Client: The target is a DUF4625 domain-containing protein from a Flavobacteriales bacterium, possibly just one domain of it: MKSLKYILVALLLLAFSCKKEEVDPEFRITLKNTTPTNLQEFQENVMVTIEYQHPEGFMGFSDPDYLSLEIHDSRLTNPDFYHLQPLSPPSQTISIQGKINIEIDSPFRFGNGNSETLTYSLRIQDNKSKWSNTVTTPIITVNK

The starting binder is a nanobody: EVQLVESGGGLVQAGGSLRLSCVASGITVETSRLAWYRQPPGNERDWVATIYRSKIAYADSVKGRFTVSRDNAKNTLYLQMNSLEPEDTATYYCWDNENEIWGQGTLVTVSS

The predicted pose of the binder on its target:
Amino acid sequence: MKSLKYILVALLLLAFSCKKEEVDPEFRITLKNTTPTNLQEFQENVMVTIEYQHPEGFMGFSDPDYLSLEIHDSRLTNPDFYHLQPLSPPSQTISIQGKINIEIDSPFRFGNGNSETLTYSLRIQDNKSKWSNTVTTPIITVNK
Amino acid sequence: EVQLVESGGGLVQAGGSLRLSCVASGITVETSRLAWYRQPPGNERDWVATIYRSKIAYADSVKGRFTVSRDNAKNTLYLQMNSLEPEDTATYYCWDNENEIWGQGTLVTVSS
């Protein structure tokens, strides 16, 4: 009875491990630029530039169902997911690096105050379902 | 022109539930930026929730208890209020951000 109980617990832990999100420590992004950081709602989009490096991976797919860009508005409970266009041609095990310009639709105030502040937290996923680290923008002010 | 008409307010005991409706005309609820506000007795209007397309945001005081939804066929915005507390007592208003139009409000009273 005790040994069977421990075997069932171990099997359960392995199942959870197989479903956990994978993070590749060598798949790195860095925040290069965020502009503007002070804007009127609906007037201008926010451009975020990140640099990426991946030692052995191809990132992005032509298939629009592959949602490899995560953007989390700090005011929201849940992140949003987007399709990321291919970053390089499919290649074998060649190190890749480059820049991505991400255009985020103009944020707007959720409340009735004259301004709100937010940050965007971003990460990207490679073609093996492994996530980069997360980067966070400076504080962005959204005005009426 | 643009009109917002709230209904569904009333008296409810603490822990209870209530569903508010906001029927819109002159705008399309599906594509509009709409919000719920509330004004407790003797106080200013407080933001409750905003819905715009796929994005919904809630004030911290109501997260997990209140849910905003739409019925596009009826051009109606809803506020489902659960686990009501006496501090939820207020007149609740629907607001259209683009036209800056308020509804007339509907009174919610939560008794202890």
């Amino acid at each position: 009875m005790k040994s069977l109980k421990y075997i069932l617990v171990a099997l359960l832990l392995l199942a959870f491990s197989c479903k956990k999100e994978e993070v590749d420590p060598e798949f790195r992004i860095t925040l290069k630029n965020t502009t503007p950081t002070n804007l009127q709602e609906f007037q201008e989009n926010v451009m975020v530039t990140i640099e990426y490096q991946h030692p052995e991976g191809f990132m992005g797919f032509s298939d629009p169902d592959y949602l490899s860009l995560e953007i989390h508005d700090s005011r929201l409970t849940n992140p949003d997911f987007y399709h990321l266009q291919p970053l390089s041609p499919p290649s074998q095990t060649i190190s890749i690096q480059g820049k991505i310009n991400i255009e985020i639709d103009s944020p707007f105030r959720f409340g009735n105050g004259n301004s709100e502040t937010l940050t965007y937290s971003l990460r990207i996923q490679d073609n093996k379902s492994k996530w980069s680290n997360t980067v966070t923008t400076p504080i962005i002010t959204v005005n009426k | 022109e643009v009109q917002l008409v709230e209904s569904g307010g009333g008296l409810v005991q603490a822990g209870g539930s209530l569903r508010l409706s906001c029927v819109a005309s002159g705008i399309t609820v599906e594509t509009s930026r709409l919000a719920w506000y509330r004004q407790p007795p003797g106080n200013e209007r407080d933001w409750v929730a905003t819905i715009y397309r796929s994005k919904i945001a809630y004030a911290d005081s109501v997260k997990g208890r209140f849910t905003v939804s739409r019925d596009n066929a009826k051009n109606t915005l809803y506020l489902q209020m659960n686990s009501l507390e006496p501090e939820d007592t207020a007149t609740y208003y629907c607001w259209d951000n683009e036209n800056e139009i308020w509804g007339q409000g509907t009174l919610v009273t939560v008794s202890s």

Where does it sit?

Consultant: Mostly on target loops, at Glu41, Phe42, Leu76 and Phe108 through Asn112, with Asp80 on a strand. Nothing here is measured; every structure and outcome is a prediction. Numbering is sequential along each chain, not by antibody convention.

The binder's Arg33, in CDR1, forms a salt bridge with target Glu41, lies against Phe42 and Phe108, and hydrogen-bonds to the backbone of Arg109 despite their like charges. Framework Tyr37 bonds to the backbone of target Asn112. Framework Trp47 and CDR2's Thr50 bond to the backbone of target Phe110 and, with Ala57, nestle against that residue.

Client: Taking that design as the incumbent, what does Tyr52 to Pro in CDR2 do?

Consultant: It is predicted to be damaging. The binder's tyrosine rests on target Phe108, whereas the variant has no reliable placement. Proline removes the aromatic ring and restricts the backbone, and either could matter.

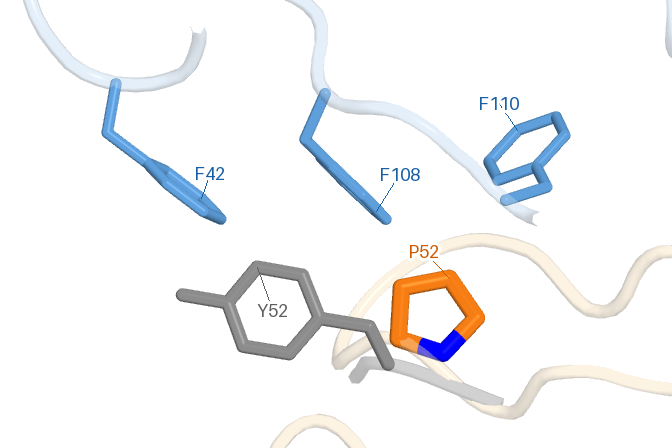
Tyr52 to Pro, overlaid on the earlier pose near target Phe42, Phe108 and Phe110, with the old side chain gray, the new orange and the target blue. These views use one predicted model apiece and draw its polar contacts as dashes; the text follows the consensus of the predictions, so the two can differ.

Client: And Lys55 to Asp, also in CDR2?

Consultant: That is expected to hurt. The lysine forms a salt bridge with target Asp80, and with aspartate no dependable pose emerges. Attraction probably becomes repulsion.

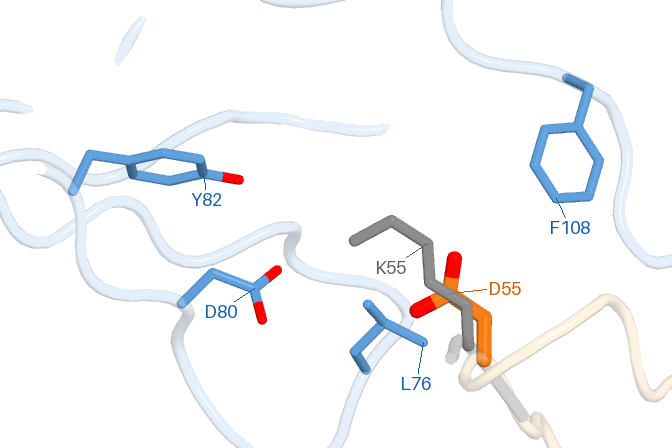
Lys55 to Asp, with target Leu76, Asp80, Tyr82 and Phe108.

Client: What about Asn97 to Phe with Glu98 to Asp, in CDR3?

Consultant: The pair is predicted to be advantageous and becomes the incumbent. Asn97 only grazes target Arg109, while phenylalanine settles against Gly111, where the absence of a side chain lets a ring approach the backbone. Neither acid at 98 holds a lasting contact. That points toward the ring, though this variant cannot separate the edits.

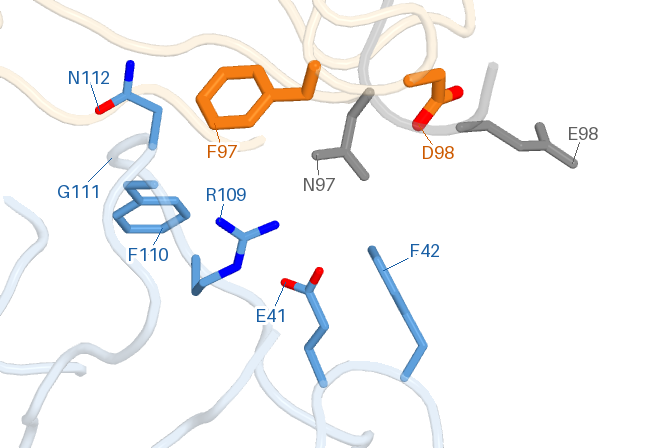
Asn97 to Phe and Glu98 to Asp, with target Glu41, Phe42 and Arg109 through Asn112.

Client: Suppose Lys55 goes to Arg and Phe97 to Tyr.

Consultant: Together they are expected to hurt. Arginine keeps the bridge to target Asp80 but loses the lysine's contact with Phe108. The pose shifts, putting Tyr97 on target Phe42 and Phe108 instead of Gly111. The binder's Thr50 gains Phe108, but its Arg33 loses both the Glu41 bridge and the Arg109 backbone bond, which may be the real cost.

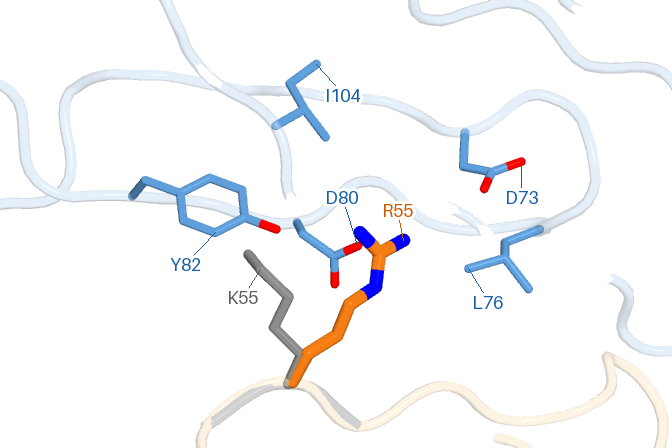
Lys55 to Arg, with the old binder overlaid on the new pose, near target Leu76, Asp80 and Tyr82.

Client: How does Ser32 to Tyr in CDR1 fare with Phe97 to Asn?

Consultant: The combination is predicted to be damaging. Neither residue at 32 engages the target steadily, and Asn97 merely brushes target Asn112 where the ring covered Gly111. The lost packing is the likelier cause.

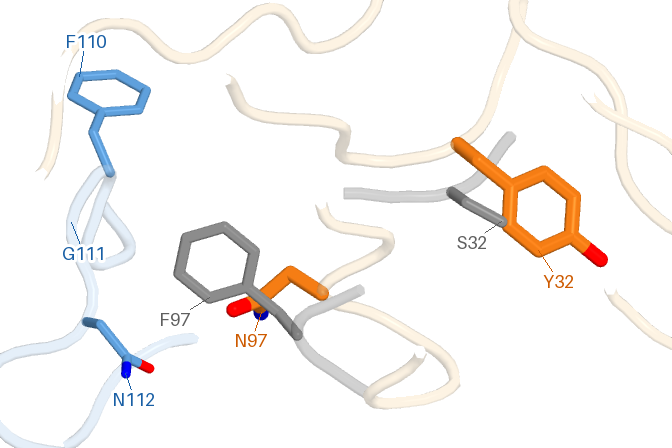
Ser32 to Tyr and Phe97 to Asn, with target Phe110, Gly111 and Asn112.

Client: Thr50 to Leu, together with Trp95 to Tyr in CDR3?

Consultant: Expect that to hurt badly. In the incumbent, Thr50 bonds to and lies against target Phe110, and Trp95 leans on Asn112. The variant cannot be placed with confidence. Leucine is bulkier than threonine and has no hydroxyl for hydrogen bonding, but either edit could be responsible.

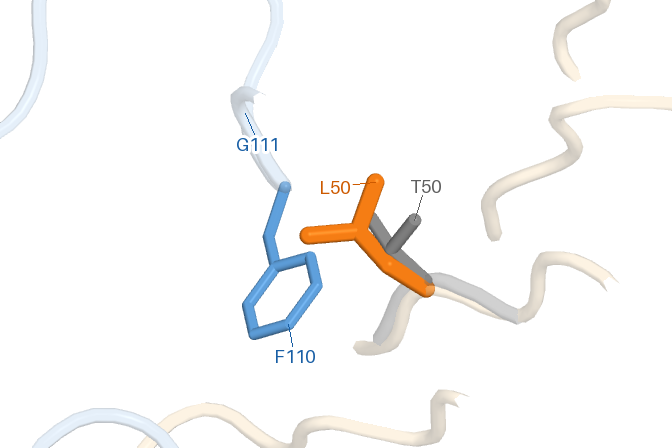
Thr50 to Leu, overlaid on the earlier pose, with target Phe110 and Gly111.

Client: What happens with Tyr52 to Phe?

Consultant: It is expected to help, and it joins the incumbent. Both rings sit against target Phe42 and Phe108, so the contacts don't explain the gain. Perhaps this greasy patch prefers a ring with no hydroxyl to strip of water.

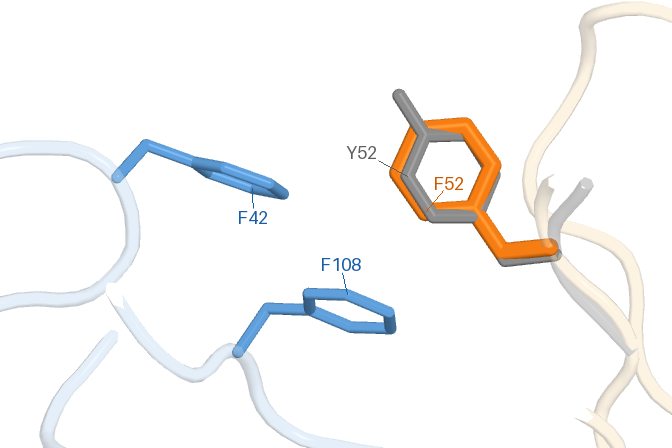
Tyr52 to Phe, with target Phe42 and Phe108.

Client: And Trp95 to Ser?

Consultant: That is predicted to be strongly advantageous, so it is carried forward. Serine gives up the tryptophan's contact with target Asn112 and makes no steady one of its own. Elsewhere, the binder's Asp98 gains a salt bridge with target Arg109, while coming near the like-charged Glu41. The binder's Arg33 loses target Phe108, and its Glu100 loses a bridge to target Lys144. Removing bulk may let CDR3 settle better against the target loop.

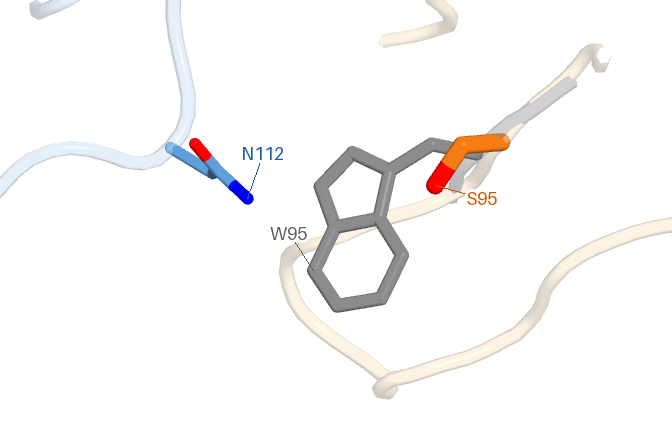
Trp95 to Ser, with target Asn112.

Client: What about Arg33 to Leu with Phe97 to Val?

Consultant: A heavily damaging pair, by prediction, with no trustworthy pose. Leucine cannot reproduce the arginine's bridge to target Glu41 or its bond to the Arg109 backbone. Valine has less reach than Phe97, which now spans target Phe110, Gly111 and Asn112. Both losses could contribute.

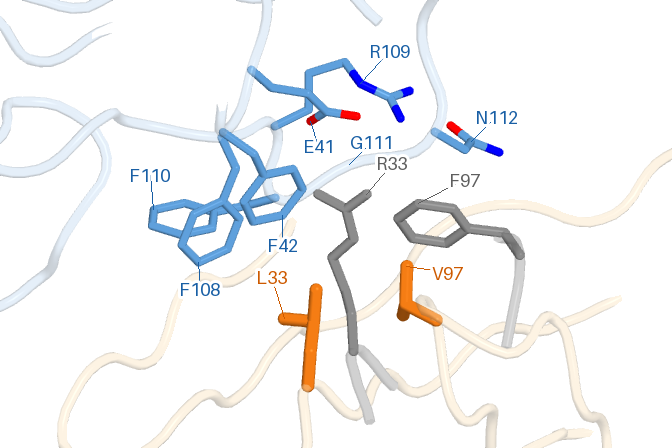
Arg33 to Leu and Phe97 to Val, with target Glu41, Phe42 and Phe108 through Asn112.

Client: Arg33 to Trp, with Thr50 to Ile?

Consultant: These are expected to hurt severely, and the binder's position becomes uncertain. Tryptophan offers no charge for target Glu41. Isoleucine keeps threonine's branching but lacks the hydroxyl that presumably bonds to the target's Phe110 backbone. Their shares of the loss can't be separated.

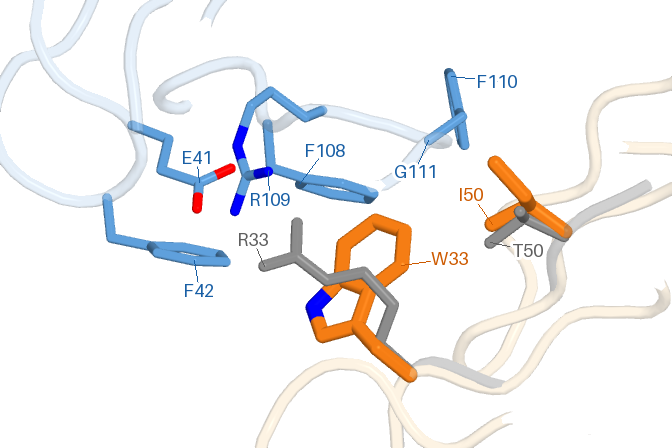
Arg33 to Trp and Thr50 to Ile, overlaid on the earlier pose, with target Glu41, Phe42 and Phe108 through Gly111.

Client: What if Ser95 returns to Trp and Phe97 to Asn?

Consultant: The double reversion is predicted to be damaging. Trp95 regains target Asn112, and Asn97 trades the ring's packing for hydrogen bonds to target Arg109 and the Gly111 backbone. The binder's Glu100 recovers target Lys144, but its Trp47 loses the Phe110 backbone bond and its Lys55 loses Phe108. The new polar contacts apparently don't compensate.

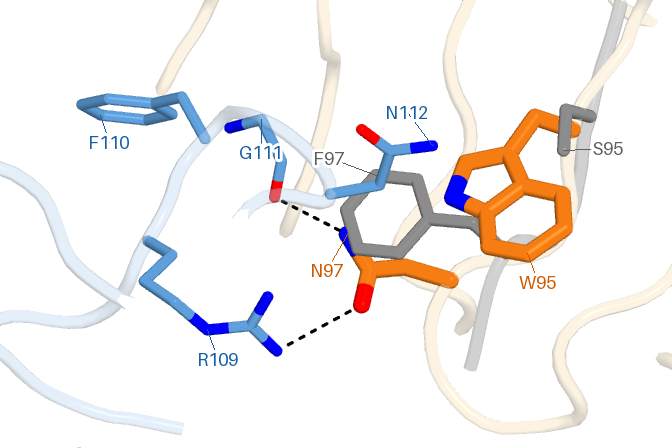
Ser95 to Trp and Phe97 to Asn, with target Arg109 through Asn112.

Client: And Phe97 to Ser alone?

Consultant: It is expected to hurt greatly. Serine keeps no steady hold where the ring covered target Phe110 through Asn112. The binder's Asp98 also loses its bridge to target Arg109, although Glu100 regains Lys144. This single edit isolates the ring's value, which may include positioning its neighbor.

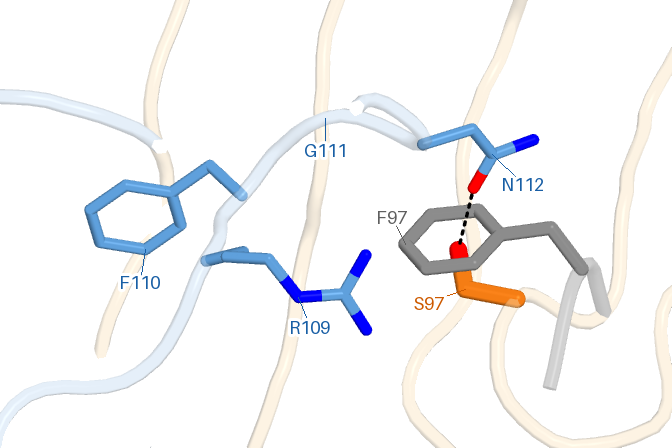
Phe97 to Ser, with target Arg109 through Asn112.

Client: How about Thr50 to Lys with Phe97 to Asp?

Consultant: The prediction is severely damaging, with no settled pose. Both original residues lie against target Phe110, and charges are probably costly to bury beside that ring.

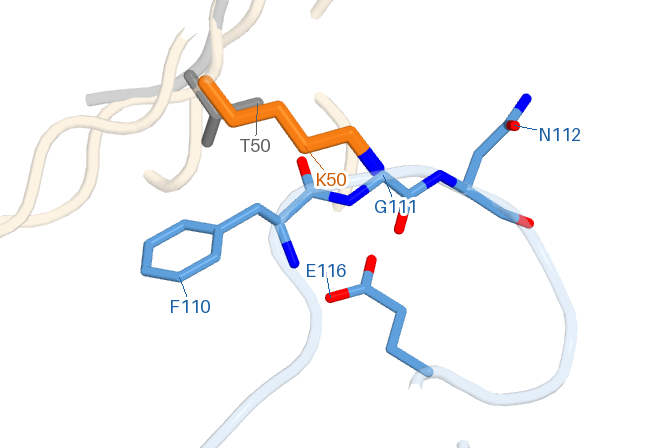
Thr50 to Lys, overlaid on the earlier pose, with target Phe110, Gly111, Asn112 and Glu116.

Client: Phe52 to Leu, plus Phe97 to Tyr?

Consultant: Those are expected to hurt a great deal, leaving no credible placement. Leucine lacks the flat face that meets target Phe42 and Phe108, and tyrosine adds a hydroxyl near the Phe110 through Asn112 stretch. Both variants with Tyr97 fare poorly, but each carries another edit.

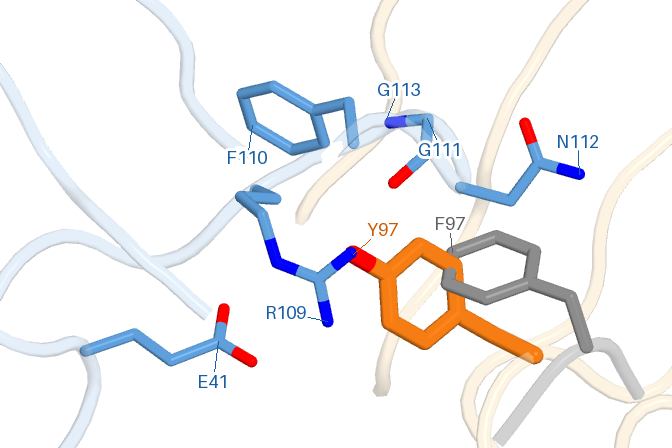
Phe97 to Tyr, overlaid on the earlier pose, with target Glu41 and Arg109 through Gly113.

Client: What does Thr50 to Phe do with Phe52 to Met?

Consultant: It is predicted to be very damaging, and the pose is unresolved. A large ring may crowd the threonine's place against target Phe110, while flexible methionine may cover Phe42 and Phe108 less well than phenylalanine.

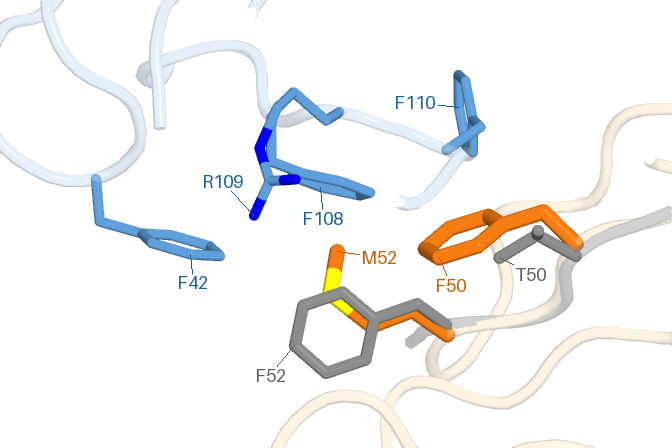
Thr50 to Phe and Phe52 to Met, overlaid on the earlier pose, with target Phe42 and Phe108 through Phe110.

Client: And Ile56 to Met, in CDR2?

Consultant: It is predicted to be tolerated, with no real change, so the incumbent stays. Either side chain only skims target Leu76, so little seems at stake.

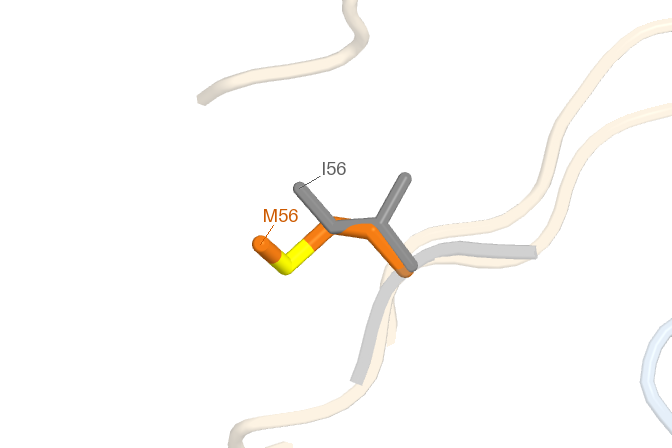
Ile56 to Met, with no target residue close enough to be drawn.

Client: Which design comes out best overall?

Consultant: The incumbent, carrying Tyr52 to Phe, Trp95 to Ser, Asn97 to Phe and Glu98 to Asp. It is predicted to be far better than the start, with a confidently modelled interface: EVQLVESGGGLVQAGGSLRLSCVASGITVETSRLAWYRQPPGNERDWVATIFRSKIAYADSVKGRFTVSRDNAKNTLYLQMNSLEPEDTATYYCSDFDNEIWGQGTLVTVSS

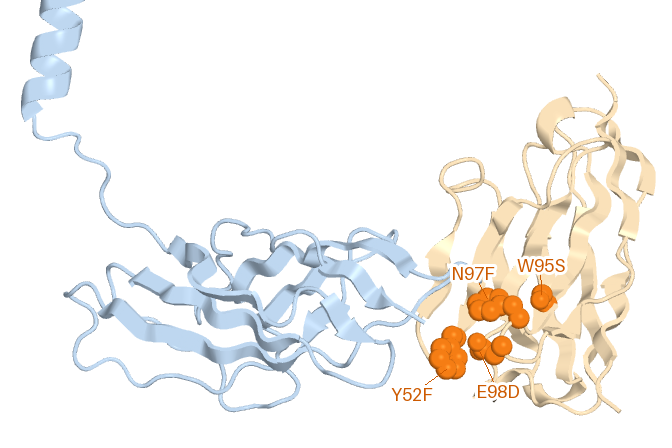
The final complex, with the target pale blue, the binder pale orange and side chains that differ from the start as orange spheres.

Client: So what does this target want from a binder?

Consultant: The predictions favor plain aromatic rings at binder position 52, against target Phe42 and Phe108, and at 97, along Phe110 through Asn112. They favor small serine over tryptophan at 95, with Asp98 then reaching target Arg109. Around these, Lys55 pairs with target Asp80 and Arg33 with Glu41, while Tyr37, Trp47 and Thr50 hydrogen-bond to the target loop's backbone.

They disfavor proline at 52, an acid at 55 and a small polar residue at 97. Replacing Arg33 or enlarging Thr50 also looks risky, though that evidence comes only from paired edits.